User: Which surface of the target, a THAP4-like heme-binding beta-barrel domain-containing protein from Acidimicrobiaceae, does this 86-residue minibinder cover?

Target sequence: MTIREMLEGTWTGSGIGSYPEVAEFSYQERLRFESNGRPFLRMEQHTTGPDGSPLHTEVGYLRFVANGRLELVVAQPTGIVEVLEGGAEEAEGGVVISLTSLVVATTPSAKRVDAVQRRFTLRGDELMTELWMDAMERGMHQHLESRLRRG

Starting binder: MRKLKEIKRKKIETKNYIIDLEIKIYETPRGERYEAYAKVKDKKTGKEVKVMPPDLFMNEDDTIDLLLIGKNKPIIVKGVPKSEIR

Co-folded model of the target and the binder:
């Protein structure tokens, strides 16, 4: 079973957000990877607060390229675009995908984000996602961690 | 290189919060850029609510919307006239 096949589908669960000078917050997440049989997945992510109110959404494409390399492009309605690259490694009965931004671009009214790192840890029907960012010149810090299950 | 051009401020009062909004405007080789900062006070407790840097949404009618994400419920402020941020 390829990594693309293992990721395909809908993942739901919860997560925790933090950042320097921000109180820790929690959210619910739905993350979907959609395949049309070609070597990429369409990615769509939505989060809501504990009361069900919308928090955030992202769309993107996770691309599977030669020699086990992966590329990810992401667009956010907040005016942020990310281009990331990395790879996958086997670890403890699962797969760890690690991606580091090559470029982060922002529209003139978007908050400043200079760098992003993303990690997907896939084990069976469990998917953990982690995000680090350097936003508003505060330095690279973990911002999000989500624990998701298939379905 | 970016250069700080101007800082604009507005105190916004909602039902539950007092929000001190600050927008820094930078001149860059590619044009003006805007960075928003918010300090939020809960009116019932008198205490600061620590939030993420604001997300700005600029409307066609020269107003802005703010999204402030923090511990509990996101704070959404709609329709702040740009002329009132000075």
């Amino acid at each position: 079973m390829t990594i693309r096949e293992m990721l395909e589908g809908t993942w739901t669960g919860s997560g925790i957000g933090s950042y320097p000078e921000v109180a820790e917050f929690s959210y619910q997440e739905r993350l979907r990877f959609e395949s049309n049989g070609r070597p990429f997945l369409r990615m769509e992510q939505h989060t809501t607060g504990p009361d069900g109110s919308p928090l955030h959404t992202e769309v993107g494409y996770l691309r599977f390229v030669a020699n086990g390399r992966l590329e990810l492009v992401v667009a956010q309605p907040t005016g942020i675009v990310e281009v990331l690259e990395g790879g996958a490694e086997e670890a403890e009965g699962g797969v760890v995908i690690s991606l580091t931004s090559l470029v982060v671009a922002t529209t003139p009214s978007a908050k400043r984000v200079d760098a992003v790192q993303r990690r997907f840890t896939l084990r069976g029907d469990e998917l953990m996602t982690e995000l680090w960012m350097d936003a508003m010149e505060r330095g690279m810090h973990q911002h999000l961690e989500s624990r998701l299950r298939r379905g | 290189m970016r250069k700080l051009k101007e800082i604009k401020r507005k105190k916004i009062e909602t039902k539950n919060y007092i929000i001190d909004l600050e927008i820094k405007i930078y001149e860059t080789p590619r044009g003006e850029r805007y960075e928003a900062y918010a300090k939020v006070k809960d009116k019932k407790t008198g205490k600061e609510v620590k939030v993420m840097p604001p997300d700005l949404f600029m409307n066609e009618d020269d107003t802005i919307d703010l999204l402030l994400i923090g511990k509990n419920k996101p704070i959404i402020v709609k329709g702040v006239p740009k002329s009132e941020i000075r």

Advisor: It covers several loops and the adjoining strands. The target offers nonpolar side chains such as Val22, Phe25, Leu55, Pro108 and Met136, among charged ones such as Glu21, Lys111, Arg112 and Glu137. All structures and binding effects discussed here are computed, and none is measured.

User: Taking the starting binder as the template, what does Asp55Met do?

Advisor: Predicted binding is much weaker. The binder's Asp55, on strand 4, rests against target Thr78 and forms a salt bridge with Lys111. Methionine cannot pair with that charge, which may be why the variant has no reliable docking position.

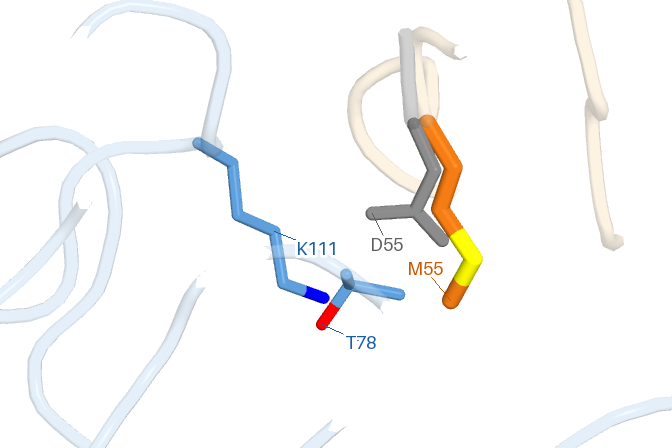
Asp55Met beside target Thr78 and Lys111, with the old side chain gray, the new one orange and target residues blue. Each close-up shows one of several predicted models, with close polar atoms joined by dashes; only those that persist from model to model count as bonds in the text.

User: What about Met52Ile+Asp55Gln?

Advisor: Again, predicted binding is far weaker, and the placement is uncertain. The binder's loop residue Met52 lies against target Tyr19, Val22, Phe25 and His143. Branched isoleucine may fit there poorly, and glutamine removes the charge facing Lys111, but the two effects cannot be separated.

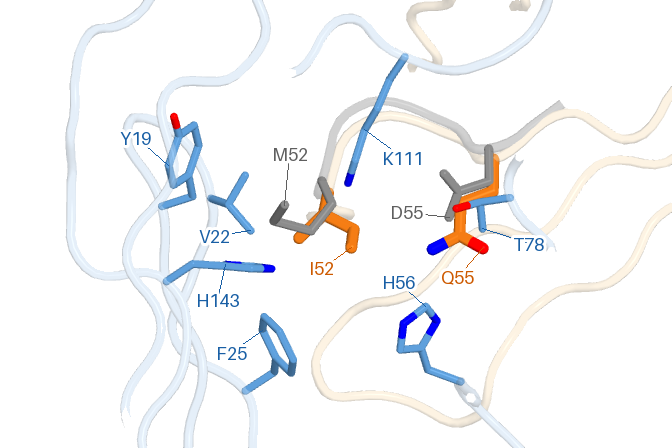
Met52Ile+Asp55Gln with target Tyr19, Val22, Phe25, Thr78, Lys111 and His143.

User: And Arg33Gln, on strand 3?

Advisor: This weakens predicted binding. Arginine hydrogen-bonds to target Thr106 and to the backbones of Thr106 and Thr107. The shorter glutamine keeps only the contact with Pro108, so arginine's reach and multiple donors probably matter.

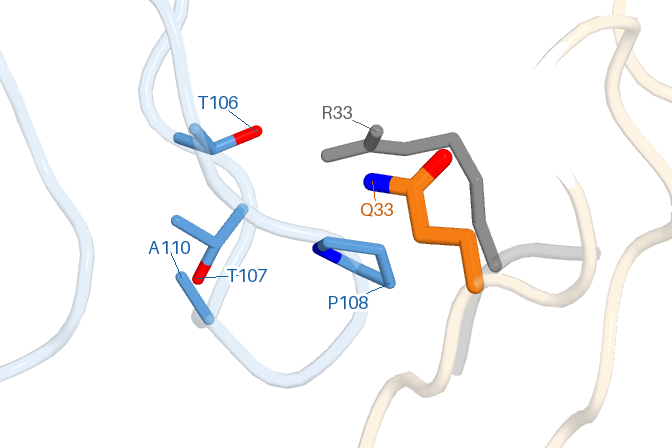
Arg33Gln with target Thr106, Thr107 and Pro108.

User: How does Pro74His fare?

Advisor: Predicted binding is weaker. The binder's loop proline sits against target Leu55, while the histidine variant cannot be placed with confidence. A compact, rigid ring may suit that nonpolar neighbor better than a larger, polar one.

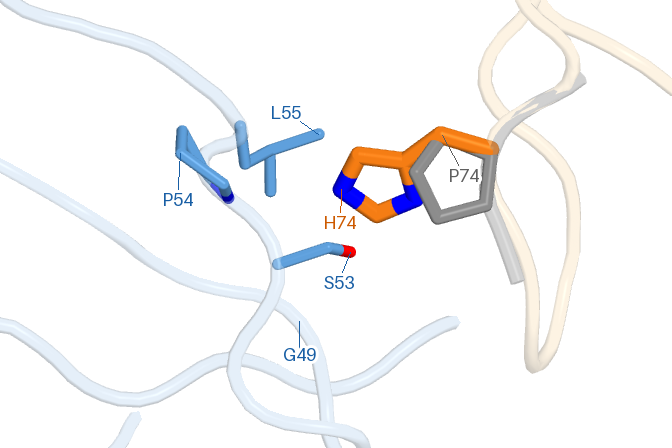
Pro74His near target Pro54 and Leu55.

User: What happens with Arg2Gln?

Advisor: It gives weaker predicted binding. The binder's Arg2, in a loop, forms a salt bridge with target Glu137, despite the like charge of target Arg112 nearby. Glutamine makes no lasting contact, and binder Arg33 also loses its bond to the Thr106 backbone. A new contact between binder Lys71 and target Ala23 apparently does not compensate.

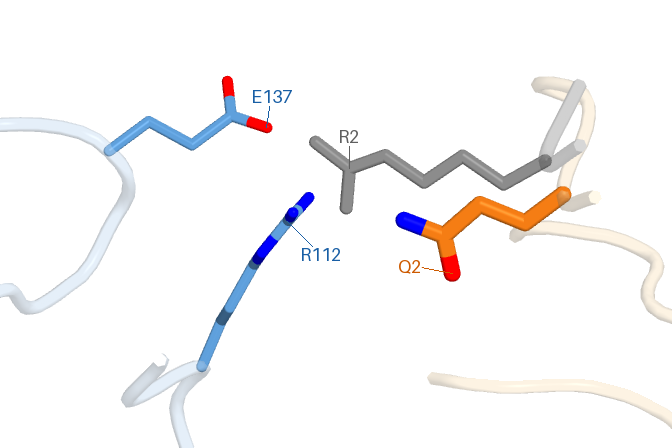
Arg2Gln with target Arg112 and Glu137.

User: Does Glu35Ala change anything?

Advisor: Predicted binding is essentially unchanged. This strand 3 glutamate only grazes target Arg112 and Met136, and alanine grazes just Met136, so there seems little to lose. Binder Lys50 gains a backbone-to-backbone hydrogen bond with target Ala23, without evident benefit.

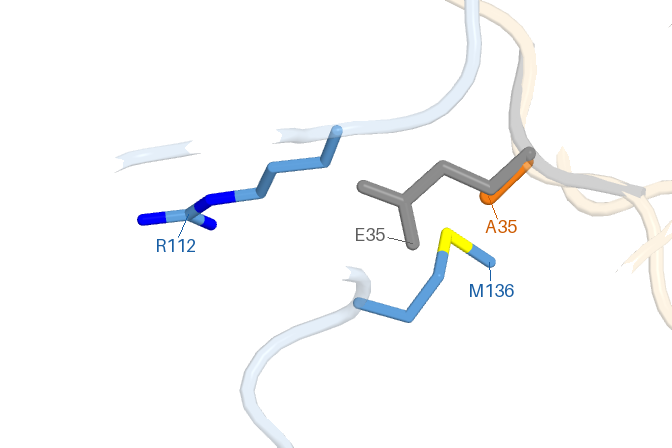
Glu35Ala with target Arg112 and Met136.

User: What about Ala36Val+Asp55Tyr?

Advisor: The pair leaves predicted binding much weaker, with no dependable arrangement of the complex. Binder Ala36, on strand 3, only brushes target Met136, and valine's own effect is unknown. Every replacement of Asp55 so far removes the acid facing target Lys111, a plausible common cause.

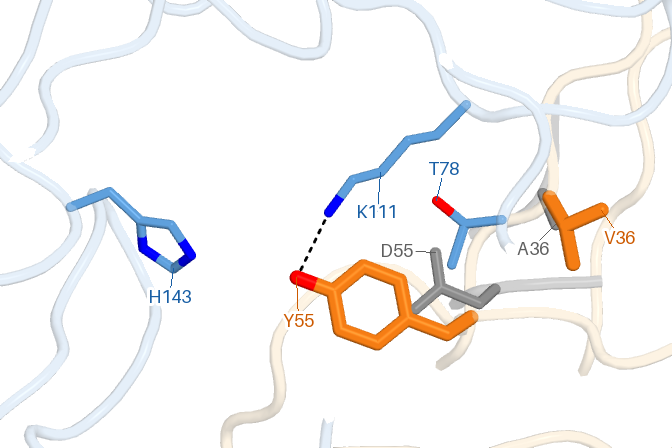
Ala36Val+Asp55Tyr with target Thr78, Lys111 and His143.

User: And Gly70Glu?

Advisor: Predicted binding becomes weaker, and the docking is uncertain. This loop glycine hardly meets target Phe25, so contacts explain little. The loop may need glycine's flexibility or small size.

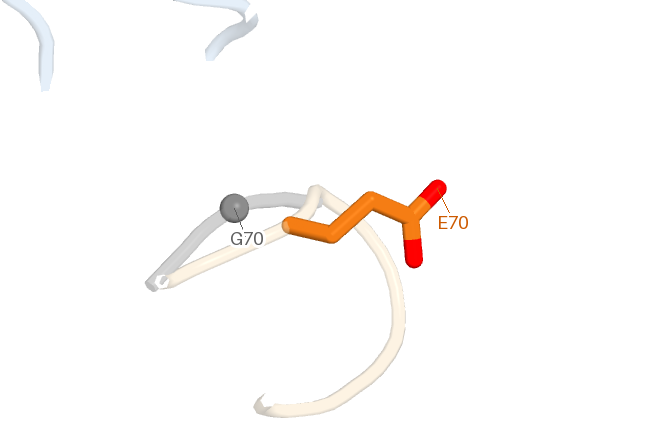
Gly70Glu, with no target residue close enough to draw.

User: How does Glu35Gln compare?

Advisor: Predicted binding is stronger, and this variant becomes the template. Where glutamate made only glancing contact, glutamine hydrogen-bonds to the backbone of target Arg112 and lies against Met136. Its amide can donate a hydrogen bond, which neither charged glutamate nor alanine's side chain can. The Lys50 bond to target Ala23 appears too, but it also did with alanine, so glutamine's own contacts are the likelier explanation.

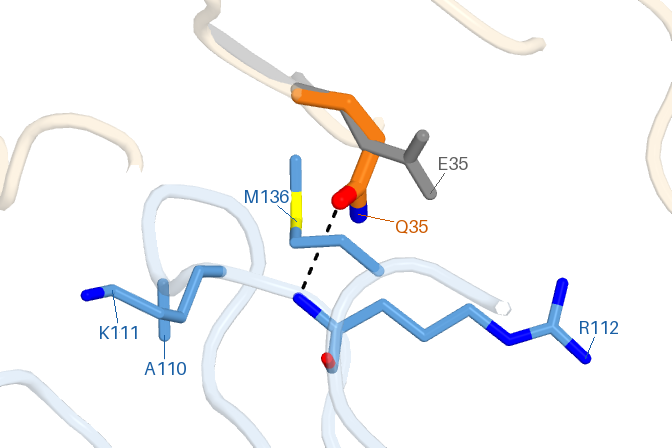
Glu35Gln with target Lys111, Arg112 and Met136.

User: What does Glu32Ile do?

Advisor: Predicted binding stays about level. Either side chain at this strand 3 position only skims target Pro108, so its chemistry seems to matter little.

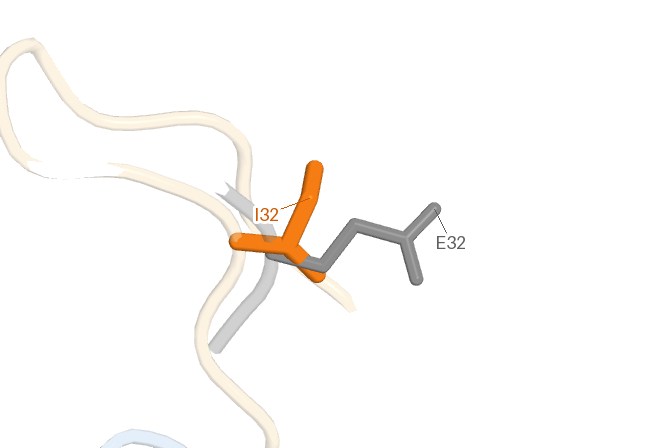
Glu32Ile, with no target residue near enough to show.

User: And Phe57Asn, on strand 4?

Advisor: Much weaker binding is predicted, with no trustworthy placement. Phenylalanine has only slight contact with target Pro77 and Thr78, too little to explain the drop. Its ring may instead support the binder's own fold.

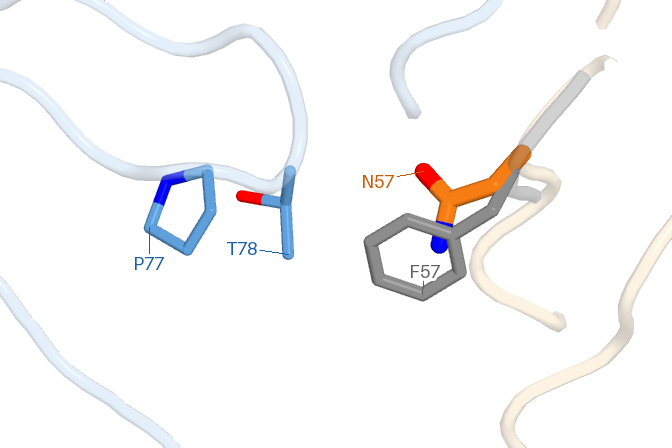
Phe57Asn, laid onto the earlier design's pose, with target Pro77 and Thr78.

User: What follows from Lys50Glu?

Advisor: Predicted binding is weaker. This binder loop position keeps its contacts with target Glu21 and Val22 and its backbone bond to Ala23, against which it now also rests. However, it puts a negative charge beside Glu21, which probably repels it. Binder Arg33 also loses a hydrogen bond to target Thr106.

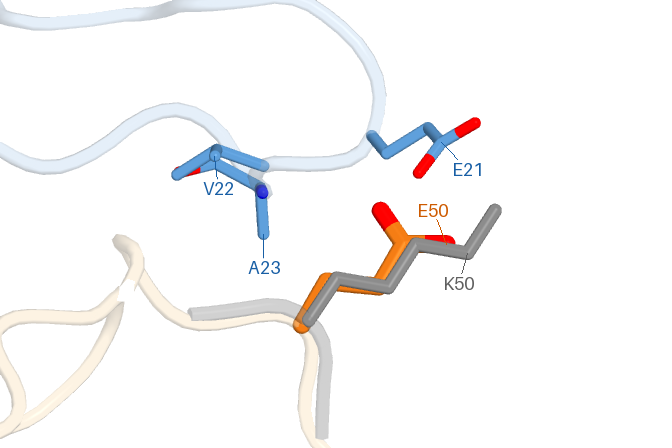
Lys50Glu with target Glu21, Val22 and Ala23.

User: How about Leu67Phe?

Advisor: It strengthens predicted binding and joins Glu35Gln in the template. On binder strand 5, leucine scarcely reaches target Leu55, whereas phenylalanine settles against it. The larger ring plausibly buries more nonpolar surface, although binder Met52 loses contact with target Tyr19.

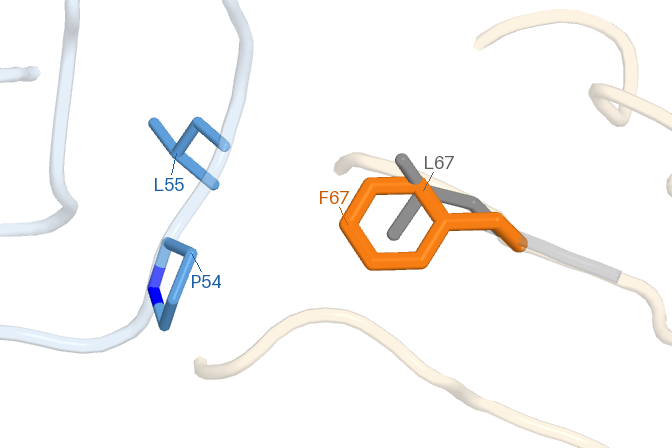
Leu67Phe with target Pro54 and Leu55.

User: And Lys50Arg+Leu68Met?

Advisor: Predicted binding is stronger, so both edits enter the template. Arginine keeps lysine's contacts with target Glu21, Val22 and Ala23, including the backbone bond, and preserves the positive charge. Position 68, on strand 5, has no persistent target contact with either side chain. The contacts do not explain the gain, and neither edit can be credited alone.

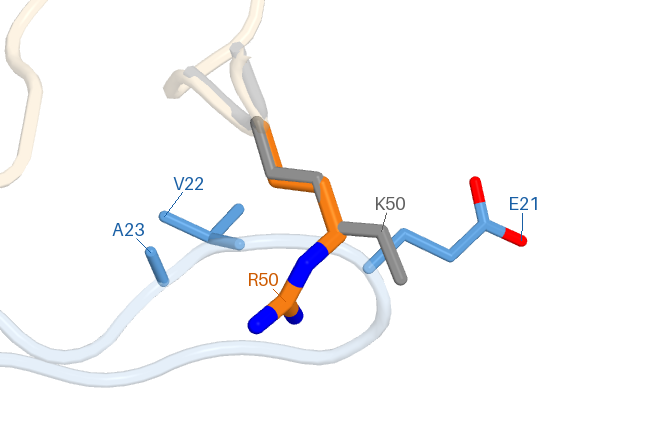
Lys50Arg with target Glu21, Val22 and Ala23.

User: Does Lys47Glu matter?

Advisor: There is no appreciable change in predicted binding. Neither residue at this binder loop position stays in touch with the target, which may be why reversing the charge is tolerated.

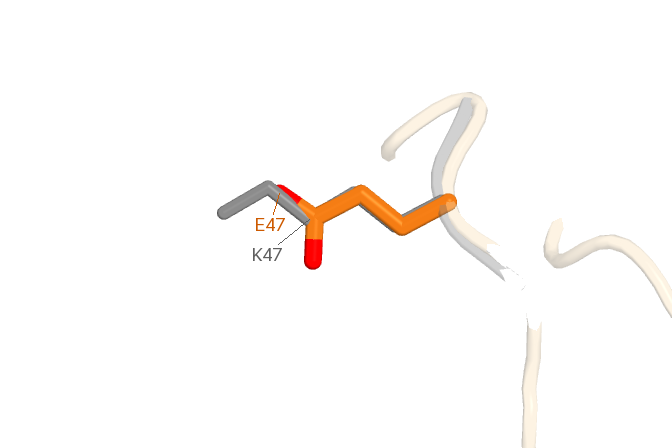
Lys47Glu, with no target residue close enough to draw.

User: What about Arg33Gln+Tyr37Phe?

Advisor: Together they make predicted binding weaker. Glutamine again loses the hydrogen bonds to target Thr106 and Thr107, and now only brushes Thr106 and Pro108. On the same strand, Phe37 lies against target Met136 as tyrosine does. Arg33Gln was unfavorable alone and is the likely cause, though Tyr37Phe is untested by itself.

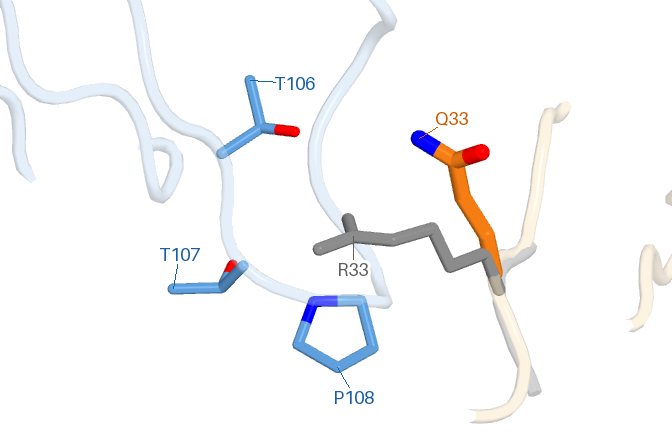
Arg33Gln with target Thr106, Thr107 and Pro108.

User: And Met58Leu?

Advisor: Predicted binding is about the same. Both side chains reach from strand 4 to target Ser109. Binder Arg33 loses a bond to target Thr106, and binder Pro53 its packing against Lys111, with no clear cost.

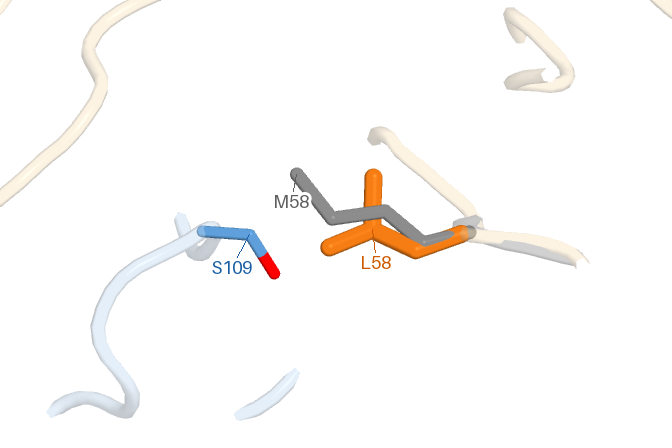
Met58Leu with target Ser109.

User: What does Glu32Ile do in the current template?

Advisor: Predicted binding again holds steady. Isoleucine, like glutamate, makes only passing contact with target Pro108, and the template keeps Glu32.

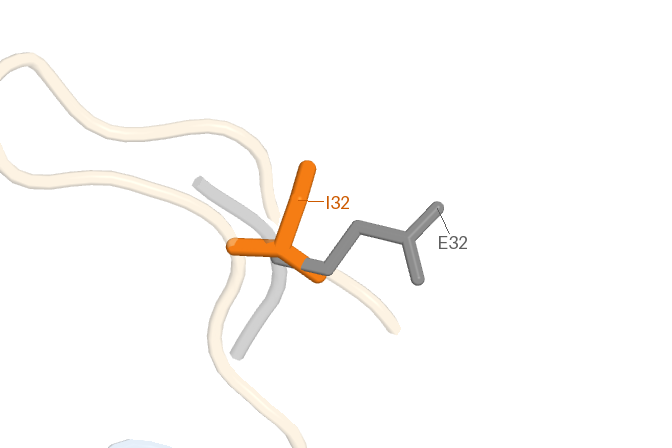
Glu32Ile, with no target residue within drawing range.

User: Which design is best overall?

Advisor: It is the template carrying Glu35Gln+Lys50Arg+Leu67Phe+Leu68Met. Its predicted binding is much stronger than the starting binder's, and its interface is modelled with confidence.

Final binder: MRKLKEIKRKKIETKNYIIDLEIKIYETPRGERYQAYAKVKDKKTGKEVRVMPPDLFMNEDDTIDLFMIGKNKPIIVKGVPKSEIR

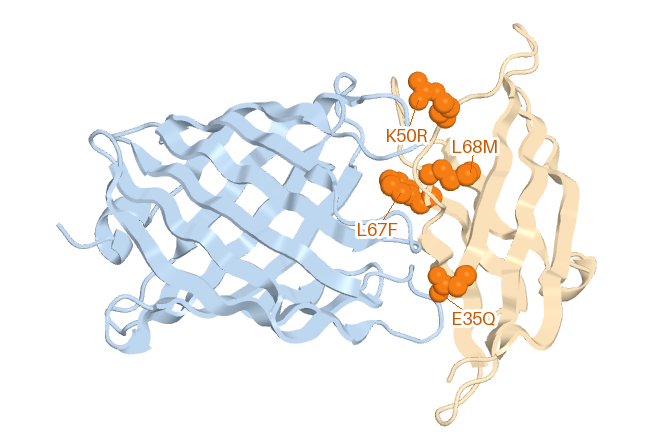
The final complex, with the target pale blue, the binder pale orange and side chains that differ from the start as orange spheres.

User: So what does this target want from a binder?

Advisor: The predictions favor specific polar partners: aspartate at binder position 55 for target Lys111, arginine at 33 for Thr106 and Thr107, and arginine at 2 for Glu137. Position 50 does best with a positive side chain beside target Glu21. Position 35 suits glutamine next to target Arg112, although the final model shows packing there rather than the earlier hydrogen bond.

They also favor nonpolar cover, with binder Phe67 and Pro74 against target Leu55. Binder Met52 against Val22, Phe25 and His143, Ile69 against Phe25, and Tyr37 against Met136 complete that cover, though none is tested alone. Backbone hydrogen bonds join binder Tyr34, Arg50 and Pro53 to target Pro108, Ala23 and Lys111, respectively.

Binder positions 32, 47 and 58 tolerate the edits tried. The predictions argue against removing the acid at 55, trading the arginines at 2 or 33 for glutamine, placing an acid at 50 or putting histidine at 74. They also disfavor the more polar replacements tried at Phe57 and Gly70, even though those residues hardly meet the target.